# Mutations in a nanobody designed against a putative pterin-4-alpha-carbinolamine dehydratase

The target was a putative pterin-4-alpha-carbinolamine dehydratase from Actinomycetota.

Target sequence: MSTPEGWREEDDALVREFELASFPAAIAFVSCVAELAERENHHPDIDIRYRRVTVRWTTHSEGGVTERDREMASRTSACEPT

Starting nanobody (VHH), numbered sequentially along the chain: DVQLVESGGGLVHPGGSLRLSCAASGRTSDIFAMGWFRQAPGKDREFVAAIFVRIGIPYYADSVQGRFTISRDNDKNSVYLQMNSLKPEDTAVYYCAAVDVPPFYNNPDGYDYWGRGTQVTVSS

Computed backbone of the complex, before any changes:
């Protein structure tokens, strides 16, 4: 029920910015998120500015953030390199 | 559970080619990523290549970029590693790996299922 760690609720969406070590790392992060989205058939908005990636989860048919969006946000964070 | 079986290893001269295969069986429908790692004697296991299974985007270690190609057979849950222009430095045991949750693609700690390995030896 709570907003996942590192995410904020903004304009009826969960939003988080990720800074990767390089542009290839940013693209690899986005590819992991894309694999997740295809498996779950639920897709985020993604903005890529060089090494900075902003991911935005919402459920348009529900008009805002759902529990599914919170789960996807948590799984998105797992794509980040450790 | 997922079981992984590698094949295709062997002895080859420098400049030669080999094709490794990895067949996945068991609970394969939820596989997120598959990849190849290698370990030479006295060294840590190192990333070689990986592929996200649904979107089909491959990733390679810098040391093999342009020489190795990973591919996947969607119908069989098998992955292949075509290794061209082989060098003595490529000598290692090659392991197939898979995972059913998101990992960063090159981190061996992110993969839960591993094959037994297949030996590749590049020698003059």
């Amino acid at each position: 029920m709570s907003t996942p760690e590192g995410w904020r609720e903004e304009d009826d969406a969960l939003v988080r910015e990720f800074e990767l070590a390089s542009f290839p790392a940013a693209i690899a992060f986005v590819s992991c998120v894309a694999e997740l989205a295809e498996r779950e058939n639920h897709h985020p908005d993604i903005d890529i500015r060089y090494r900075r990636v902003t991911v935005r989860w919402t459920t348009h048919s529900e008009g805002g953030v759902t529990e599914r969006d919170r789960e996807m946000a948590s799984r998105t964070s797992a794509c980040e390199p450790t | 559970d997922v079981q992984l079986v590698e094949s295709g290893g062997g002895l080859v001269h420098p400049g030669g080619s080999l094709r490794l295969s990895c067949a996945a069986s068991g609970r394969t429908s939820d596989i997120f990523a598959m990849g190849w790692f290698r370990q030479a004697p006295g060294k840590d296991r190192e990333f070689v290549a990986a592929i996200f299974v649904r979107i089909g985007i491959p990733y390679y270690a810098d040391s093999v970029q342009g020489r190795f190609t990973i591919s996947r057979d969607n119908d069989k849950n098998s992955v292949y590693l075509q290794m061209n222009s082989l060098k003595p430095e490529d000598t290692a045991v090659y392991y197939c790996a898979a995972v059913d949750v998101p990992p960063f693609y090159n981190n061996p700690d992110g993969y839960d299922y591993w094959g037994r390995g297949t030996q590749v030896t590049v020698s003059s």

All structures and changes in binding described here are computational predictions rather than experimental observations.

## I55F

The first candidate, I55F, was predicted to be strongly deleterious. In the parent sequence, I55 of CDR2 lay against the target's helical residues S31, A34 and E35 and formed a backbone hydrogen bond with E35. With phenylalanine, the nanobody could not be placed reliably on the target. A rigid ring may fit poorly where the compact, branched isoleucine sat.

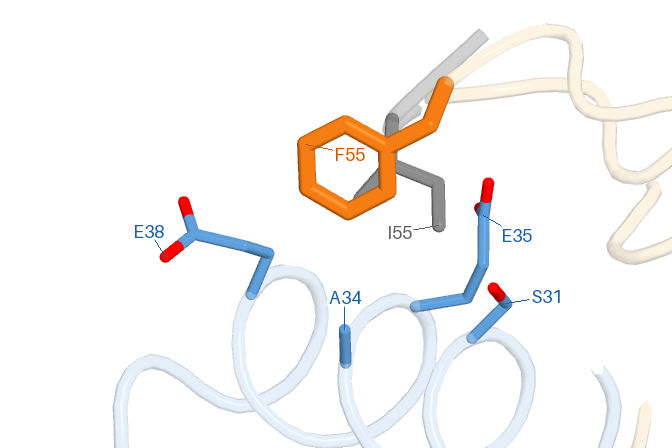
I55F beside target residues S31, A34, E35 and E38, with the old side chain in gray, the new one in orange and the target's residues in blue. The close-ups each come from a single predicted structure, whose polar contacts are dashed; the discussion ignores those that don't recur across predictions.

## V101E

With V101E in CDR3, the modelled interaction became stronger. Valine had only grazed the target's R39, whereas glutamate formed salt bridges with R39 and R75. The gain probably came from placing a negative charge within reach of these arginines, where a short nonpolar side chain had offered little. This candidate became the parent sequence.

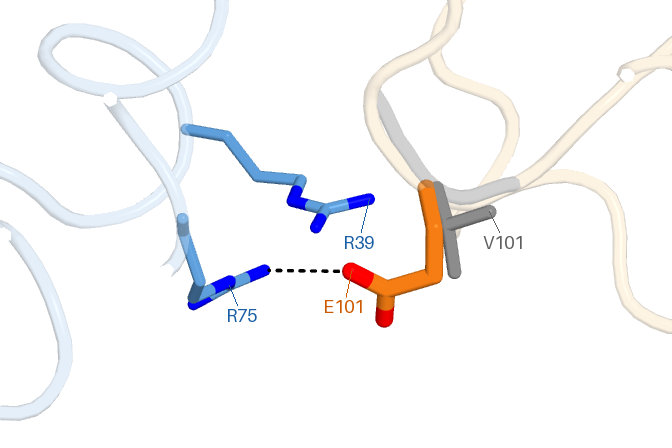
V101E with target residues R39 and R75.

## F52I

F52I was predicted to be highly damaging. The CDR2 phenylalanine had rested on S31, C32 and E35 of the target, and the isoleucine candidate yielded no dependable binding pose. Since isoleucine is also hydrophobic, the site appeared to need something more specific, perhaps the broad, flat face of a ring.

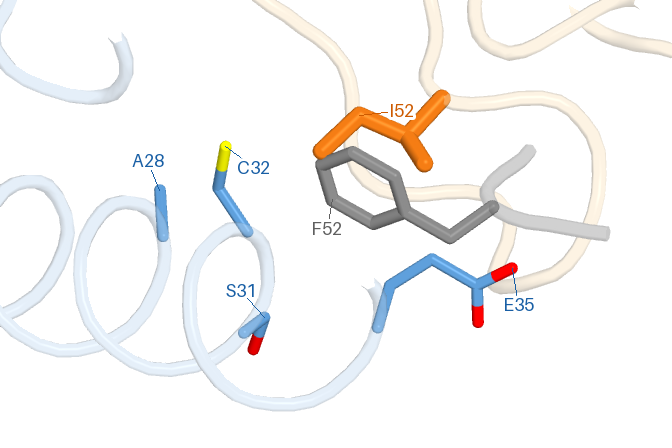
F52I and target residues A28, S31, C32 and E35.

## F52N

The F52N candidate was expected to be a much weaker binder. It too lacked a credible pose. Asparagine is small and polar, and presumably could not cover the surface that phenylalanine had occupied across the target's S31, C32 and E35.

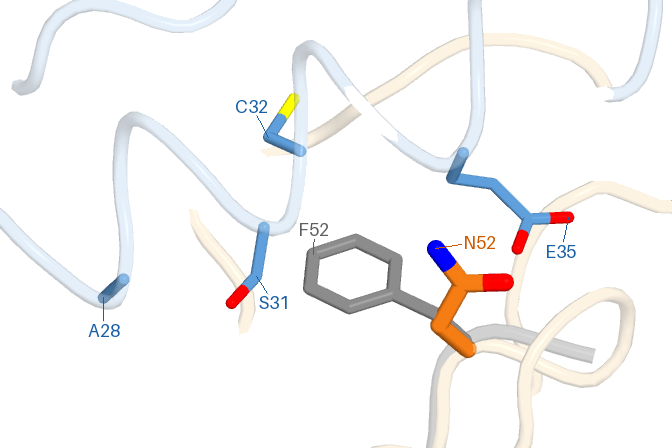
F52N, superimposed on the pose of the parent sequence, with target residues A28, S31, C32 and E35.

## Y59D

The modelled interaction weakened with Y59D. This CDR2 tyrosine had packed against the target's A28 and S31 and hydrogen-bonded to S31. Aspartate made only marginal contact with A28, and the backbone hydrogen bond between the nanobody's D30 and the target's R39 also disappeared. A short, charged side chain was probably a poor cover for this uncharged patch.

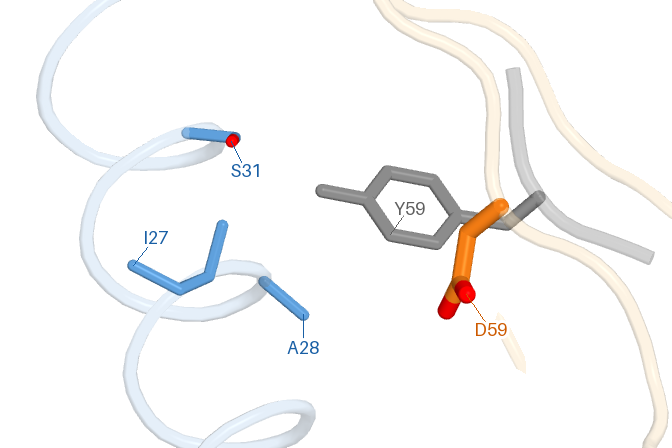
Y59D near target residues I27, A28 and S31.

## R54H

R54H, also in CDR2, was predicted to be deleterious. Arginine had lain along the target's E35, E38 and R39, forming a salt bridge and a backbone hydrogen bond with E35. Histidine kept the backbone bond, added a hydrogen bond to E35 and still touched E35 and R39, but lost the salt bridge and the E38 contact. Arginine's charge and reach thus seemed to outweigh the cost of lying near the positively charged R39.

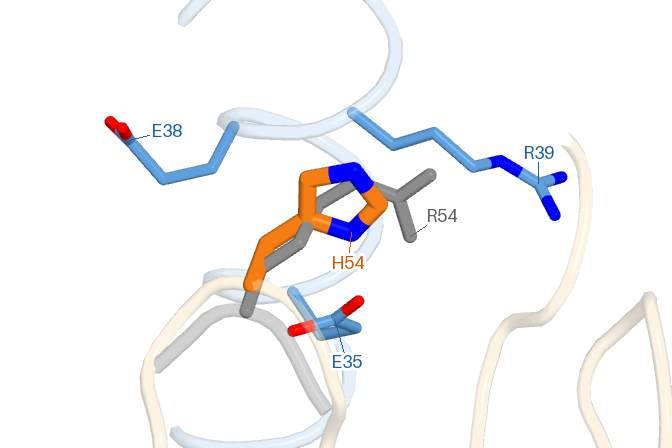
R54H alongside target residues E35, E38 and R39.

## Y59L

Y59L was predicted to be tolerated, ranking about level with the parent sequence. Leucine maintained the packing on the target's A28 but gave up the contacts with S31. Elsewhere, the nanobody's I55 gained contact with target E38, while its R54 lost the salt bridge to target E35. Nonpolar contact with A28 may have been enough at this position, although the other shifts complicate that reading. Tyrosine was retained.

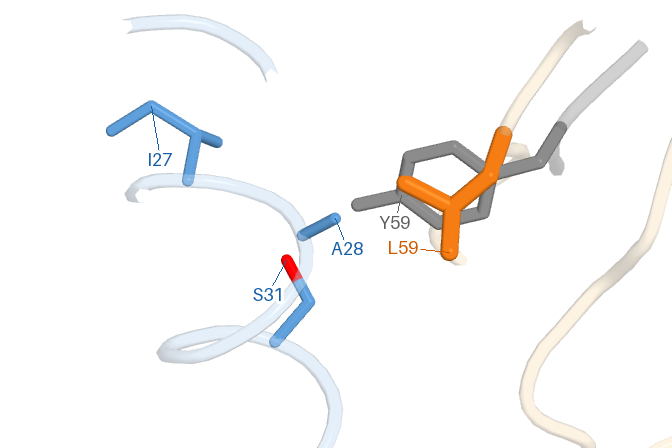
Y59L with target residues I27, A28 and S31.

## F32Y

The candidate carrying F32Y in CDR1 was expected to be a weaker binder. Like phenylalanine, tyrosine packed against the target's C32, E35 and L36, and it added a hydrogen bond to the backbone of C32. The contacts alone did not explain the decline. One possibility is that the new bond failed to repay the cost of removing water from a hydroxyl in a largely nonpolar site.

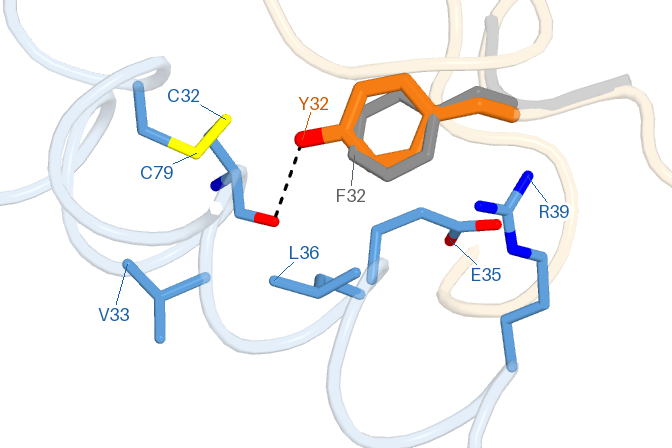
F32Y among target residues C32, V33, E35, L36, R39 and C79.

## Y105A

Y105A was predicted to be damaging. The CDR3 tyrosine had leaned on the target's A28, whereas alanine made no persistent contact. The nanobody's I55 gained contact with target E38, but its R54 lost that contact and its Y59 no longer hydrogen-bonded to target S31. The large side chain may therefore have both covered A28 and helped to steady the pose.

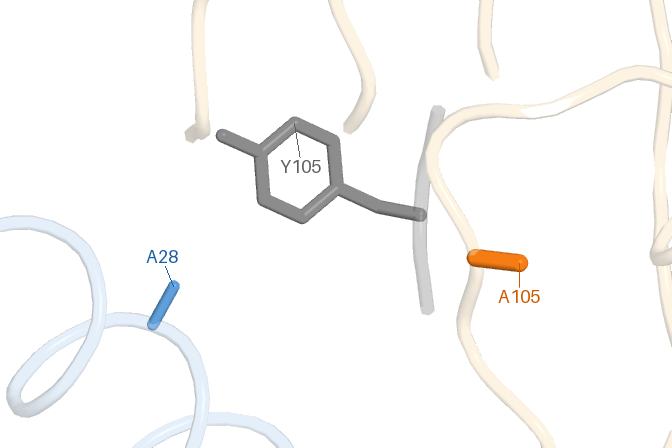
Y105A and target residue A28.

## F52H

F52H made the modelled interaction much weaker. Histidine touched the same target residues as phenylalanine, S31, C32 and E35, but the nearby R54 of the nanobody lost its salt bridge to E35 and no longer lay close to the charge of target R39. A smaller, more polar ring apparently could not substitute for the six-membered one, even when it reached the same residues.

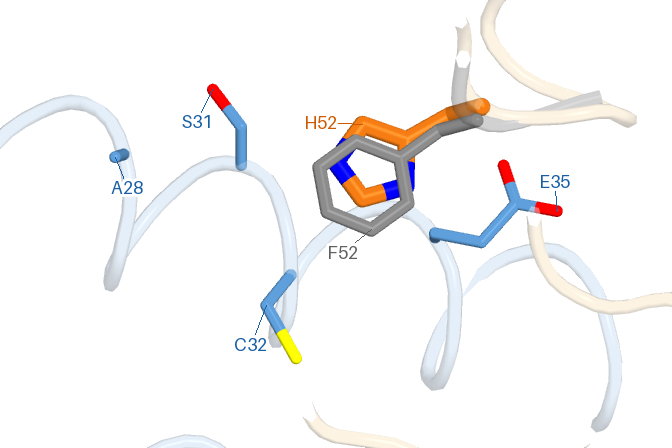
F52H with target residues A28, S31, C32 and E35.

## P102V

In CDR3, P102V was predicted to be deleterious. Proline had made only glancing contact with the target's C32, L36, R75, A78 and C79. Valine packed more firmly on A78 and C79, and the nanobody's Y105 reached target P81. However, the adjacent E101 lost its salt bridges to target R39 and R75, and Y59 of the nanobody lost its hydrogen bond to target S31. Proline restricts the backbone, and may have held the loop so that E101 faced the arginines.

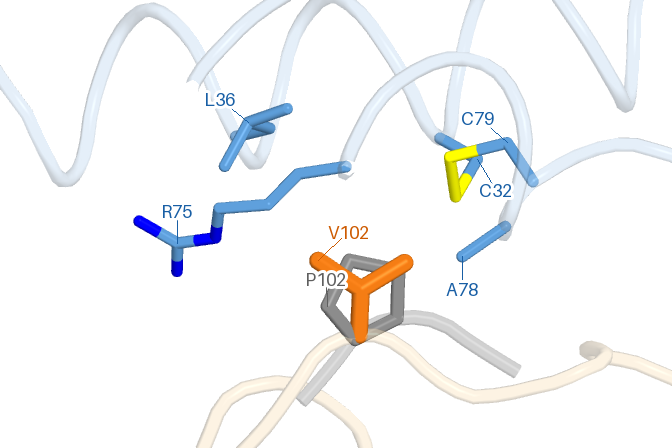
P102V amid target residues C32, L36, R75, A78 and C79.

## Y59F

The Y59F mutation was predicted to be essentially neutral. Phenylalanine preserved the packing against the target's A28 and S31 but could not hydrogen-bond to S31. Because the candidate differed only by the missing hydroxyl, that bond probably contributed little. The parent sequence was unchanged.

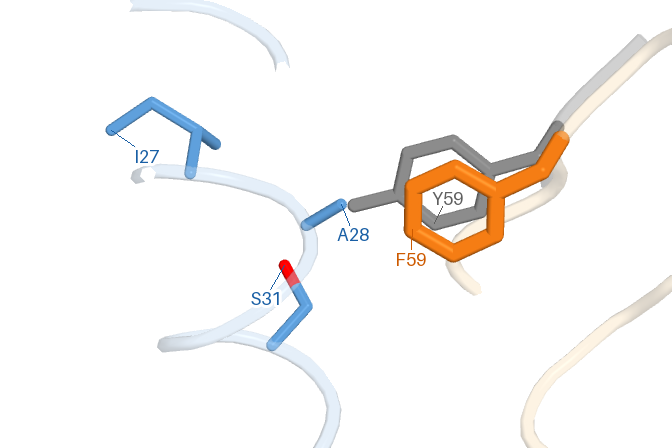
Y59F next to target residues I27, A28 and S31.

## Y59K

Y59K gave a candidate expected to be a weaker binder. Lysine formed no lasting contact with the target, forfeiting tyrosine's interactions with A28 and S31. With either charge disfavored and both leucine and phenylalanine tolerated, position 59 appeared to need a sizeable hydrophobic group over the target's A28.

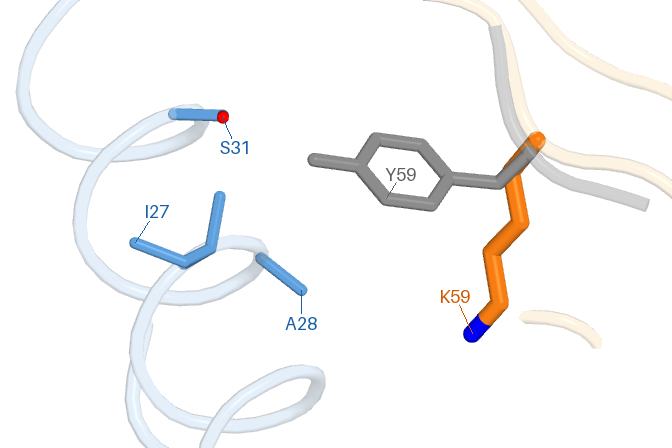
Y59K and target residues I27, A28 and S31.

## P102F

With P102F, the modelled interaction grew weaker. Phenylalanine packed only on the target's A78, in place of proline's light contacts across a wider patch. The nanobody's E101 lost its salt bridge to target R39, while its R54 lost the bridge to target E35 and drew away from the charge of R39. As with valine, local packing came at the expense of charge pairing, consistent with a role for proline in shaping the loop.

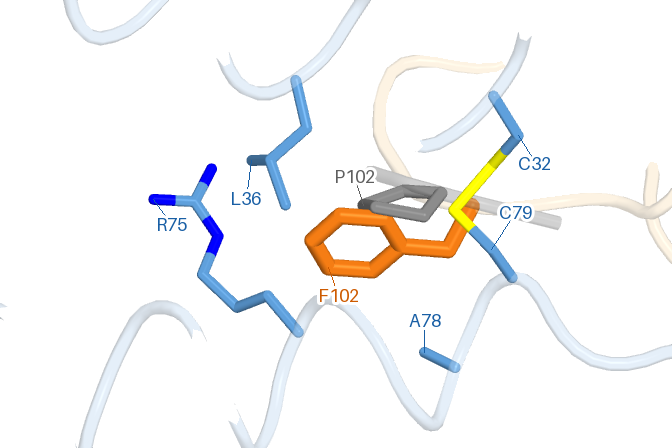
P102F with target residues C32, L36, R75, A78 and C79.

## I55H

I55H was predicted to be severely damaging. Histidine preserved isoleucine's contacts with the target's S31, A34 and E35 and added a hydrogen bond to the S31 backbone. The nanobody's P102 and F104 also gained contact with target L36 and T82, respectively. Its R54, however, lost the salt bridge to E35 and its proximity to the charge of target R39. That loss had also occurred in the tolerated Y59L, so it was unlikely to be the whole explanation. Together with I55F, the result suggested that a ring fits this site poorly.

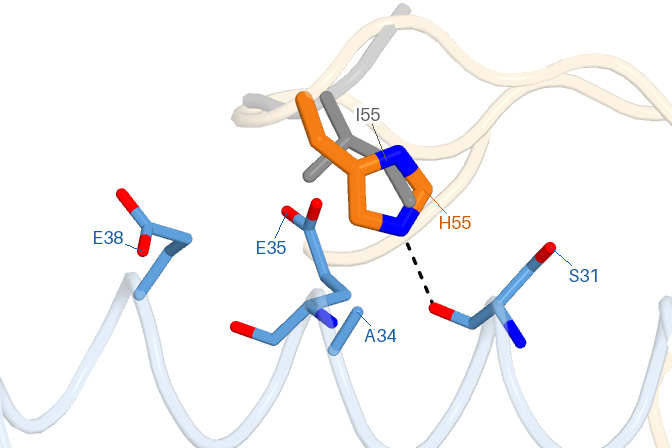
I55H beside target residues S31, A34, E35 and E38.

## D100W

D100W in CDR3 was predicted to be deleterious. Tryptophan kept the backbone hydrogen bond that aspartate had made with the target's R39 and gained nothing further, so the contacts left the result unexplained. Removing a negative charge near R39, or adding bulk to the loop, may have been responsible.

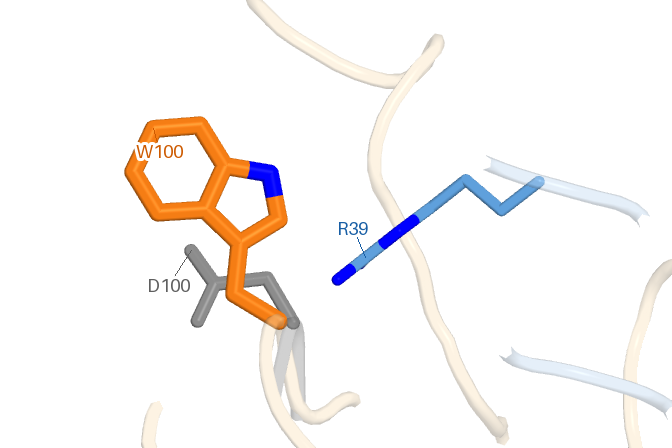
D100W and target residue R39.

## P103A

The P103A candidate was expected to be a much stronger binder. Alanine, like proline, only brushed the target's C32 and A78, but its CDR3 neighbors gained contacts: P102 now packed on target L36, and F104 on target F29 and C79. Releasing the constraint of this proline probably allowed the loop to settle onto the hydrophobic surface. The candidate, V101E/P103A, became the parent sequence.

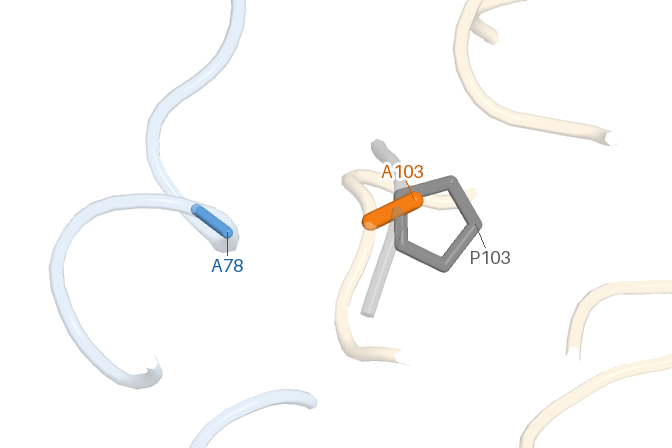
P103A near target residue A78.

## F52Y

F52Y was predicted to be advantageous. Tyrosine packed against the target's S31, C32 and E35 just as phenylalanine had, with no new hydrogen bond to the target, so the contacts did not account for the gain. Unlike isoleucine, asparagine and histidine, it retained the six-membered aromatic ring that this site seemed to require. The mutation was kept.

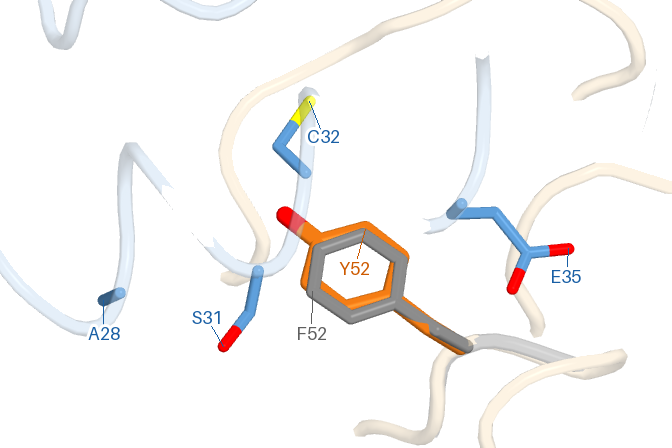
F52Y with target residues A28, S31, C32 and E35.

## The combined design: F52Y/V101E/P103A

The best design was F52Y/V101E/P103A, which was expected to be a much stronger binder than the starting nanobody. Its interface was predicted with confidence and also included a hydrogen bond between the nanobody's N107 and the target's T82.

Final sequence: DVQLVESGGGLVHPGGSLRLSCAASGRTSDIFAMGWFRQAPGKDREFVAAIYVRIGIPYYADSVQGRFTISRDNDKNSVYLQMNSLKPEDTAVYYCAAVDEPAFYNNPDGYDYWGRGTQVTVSS

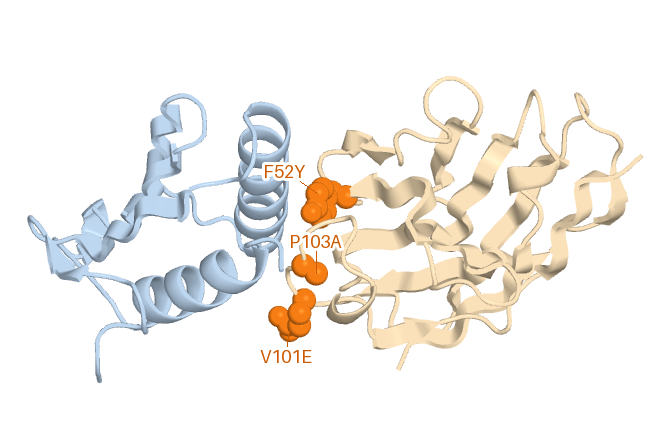
The final complex, with the target in pale blue, the nanobody in pale orange and the side chains changed by F52Y/V101E/P103A as orange spheres.

## What the predictions favor for this target

The predictions favored close packing along the target's helix from A28 to R39, led by CDR2. Nanobody position 52 needed a six-membered aromatic ring, preferably tyrosine, and position 55 did far better with isoleucine than with either ring tried. Phenylalanine was preferred to tyrosine at position 32. Over the target's A28, position 59 accepted tyrosine, phenylalanine or leucine, and position 105 did better with tyrosine than with alanine.

Complementary charges were favored around this core, with arginine at position 54 facing the target's E35 and glutamate at 101 facing its R39 and R75. In CDR3, the preferred arrangement kept aspartate at 100 and proline at 102 but placed alanine at 103, with the nanobody's F104 lying against target A28, F29, C79 and P81.

The predictions argued against small or non-aromatic replacements at nanobody position 52, histidine at 52, 54 or 55, charge at 59, and added bulk at 55, 100 or 102. An extra hydrogen bond did not by itself signal improvement: F32Y, R54H and I55H each added one, yet each was predicted to weaken binding.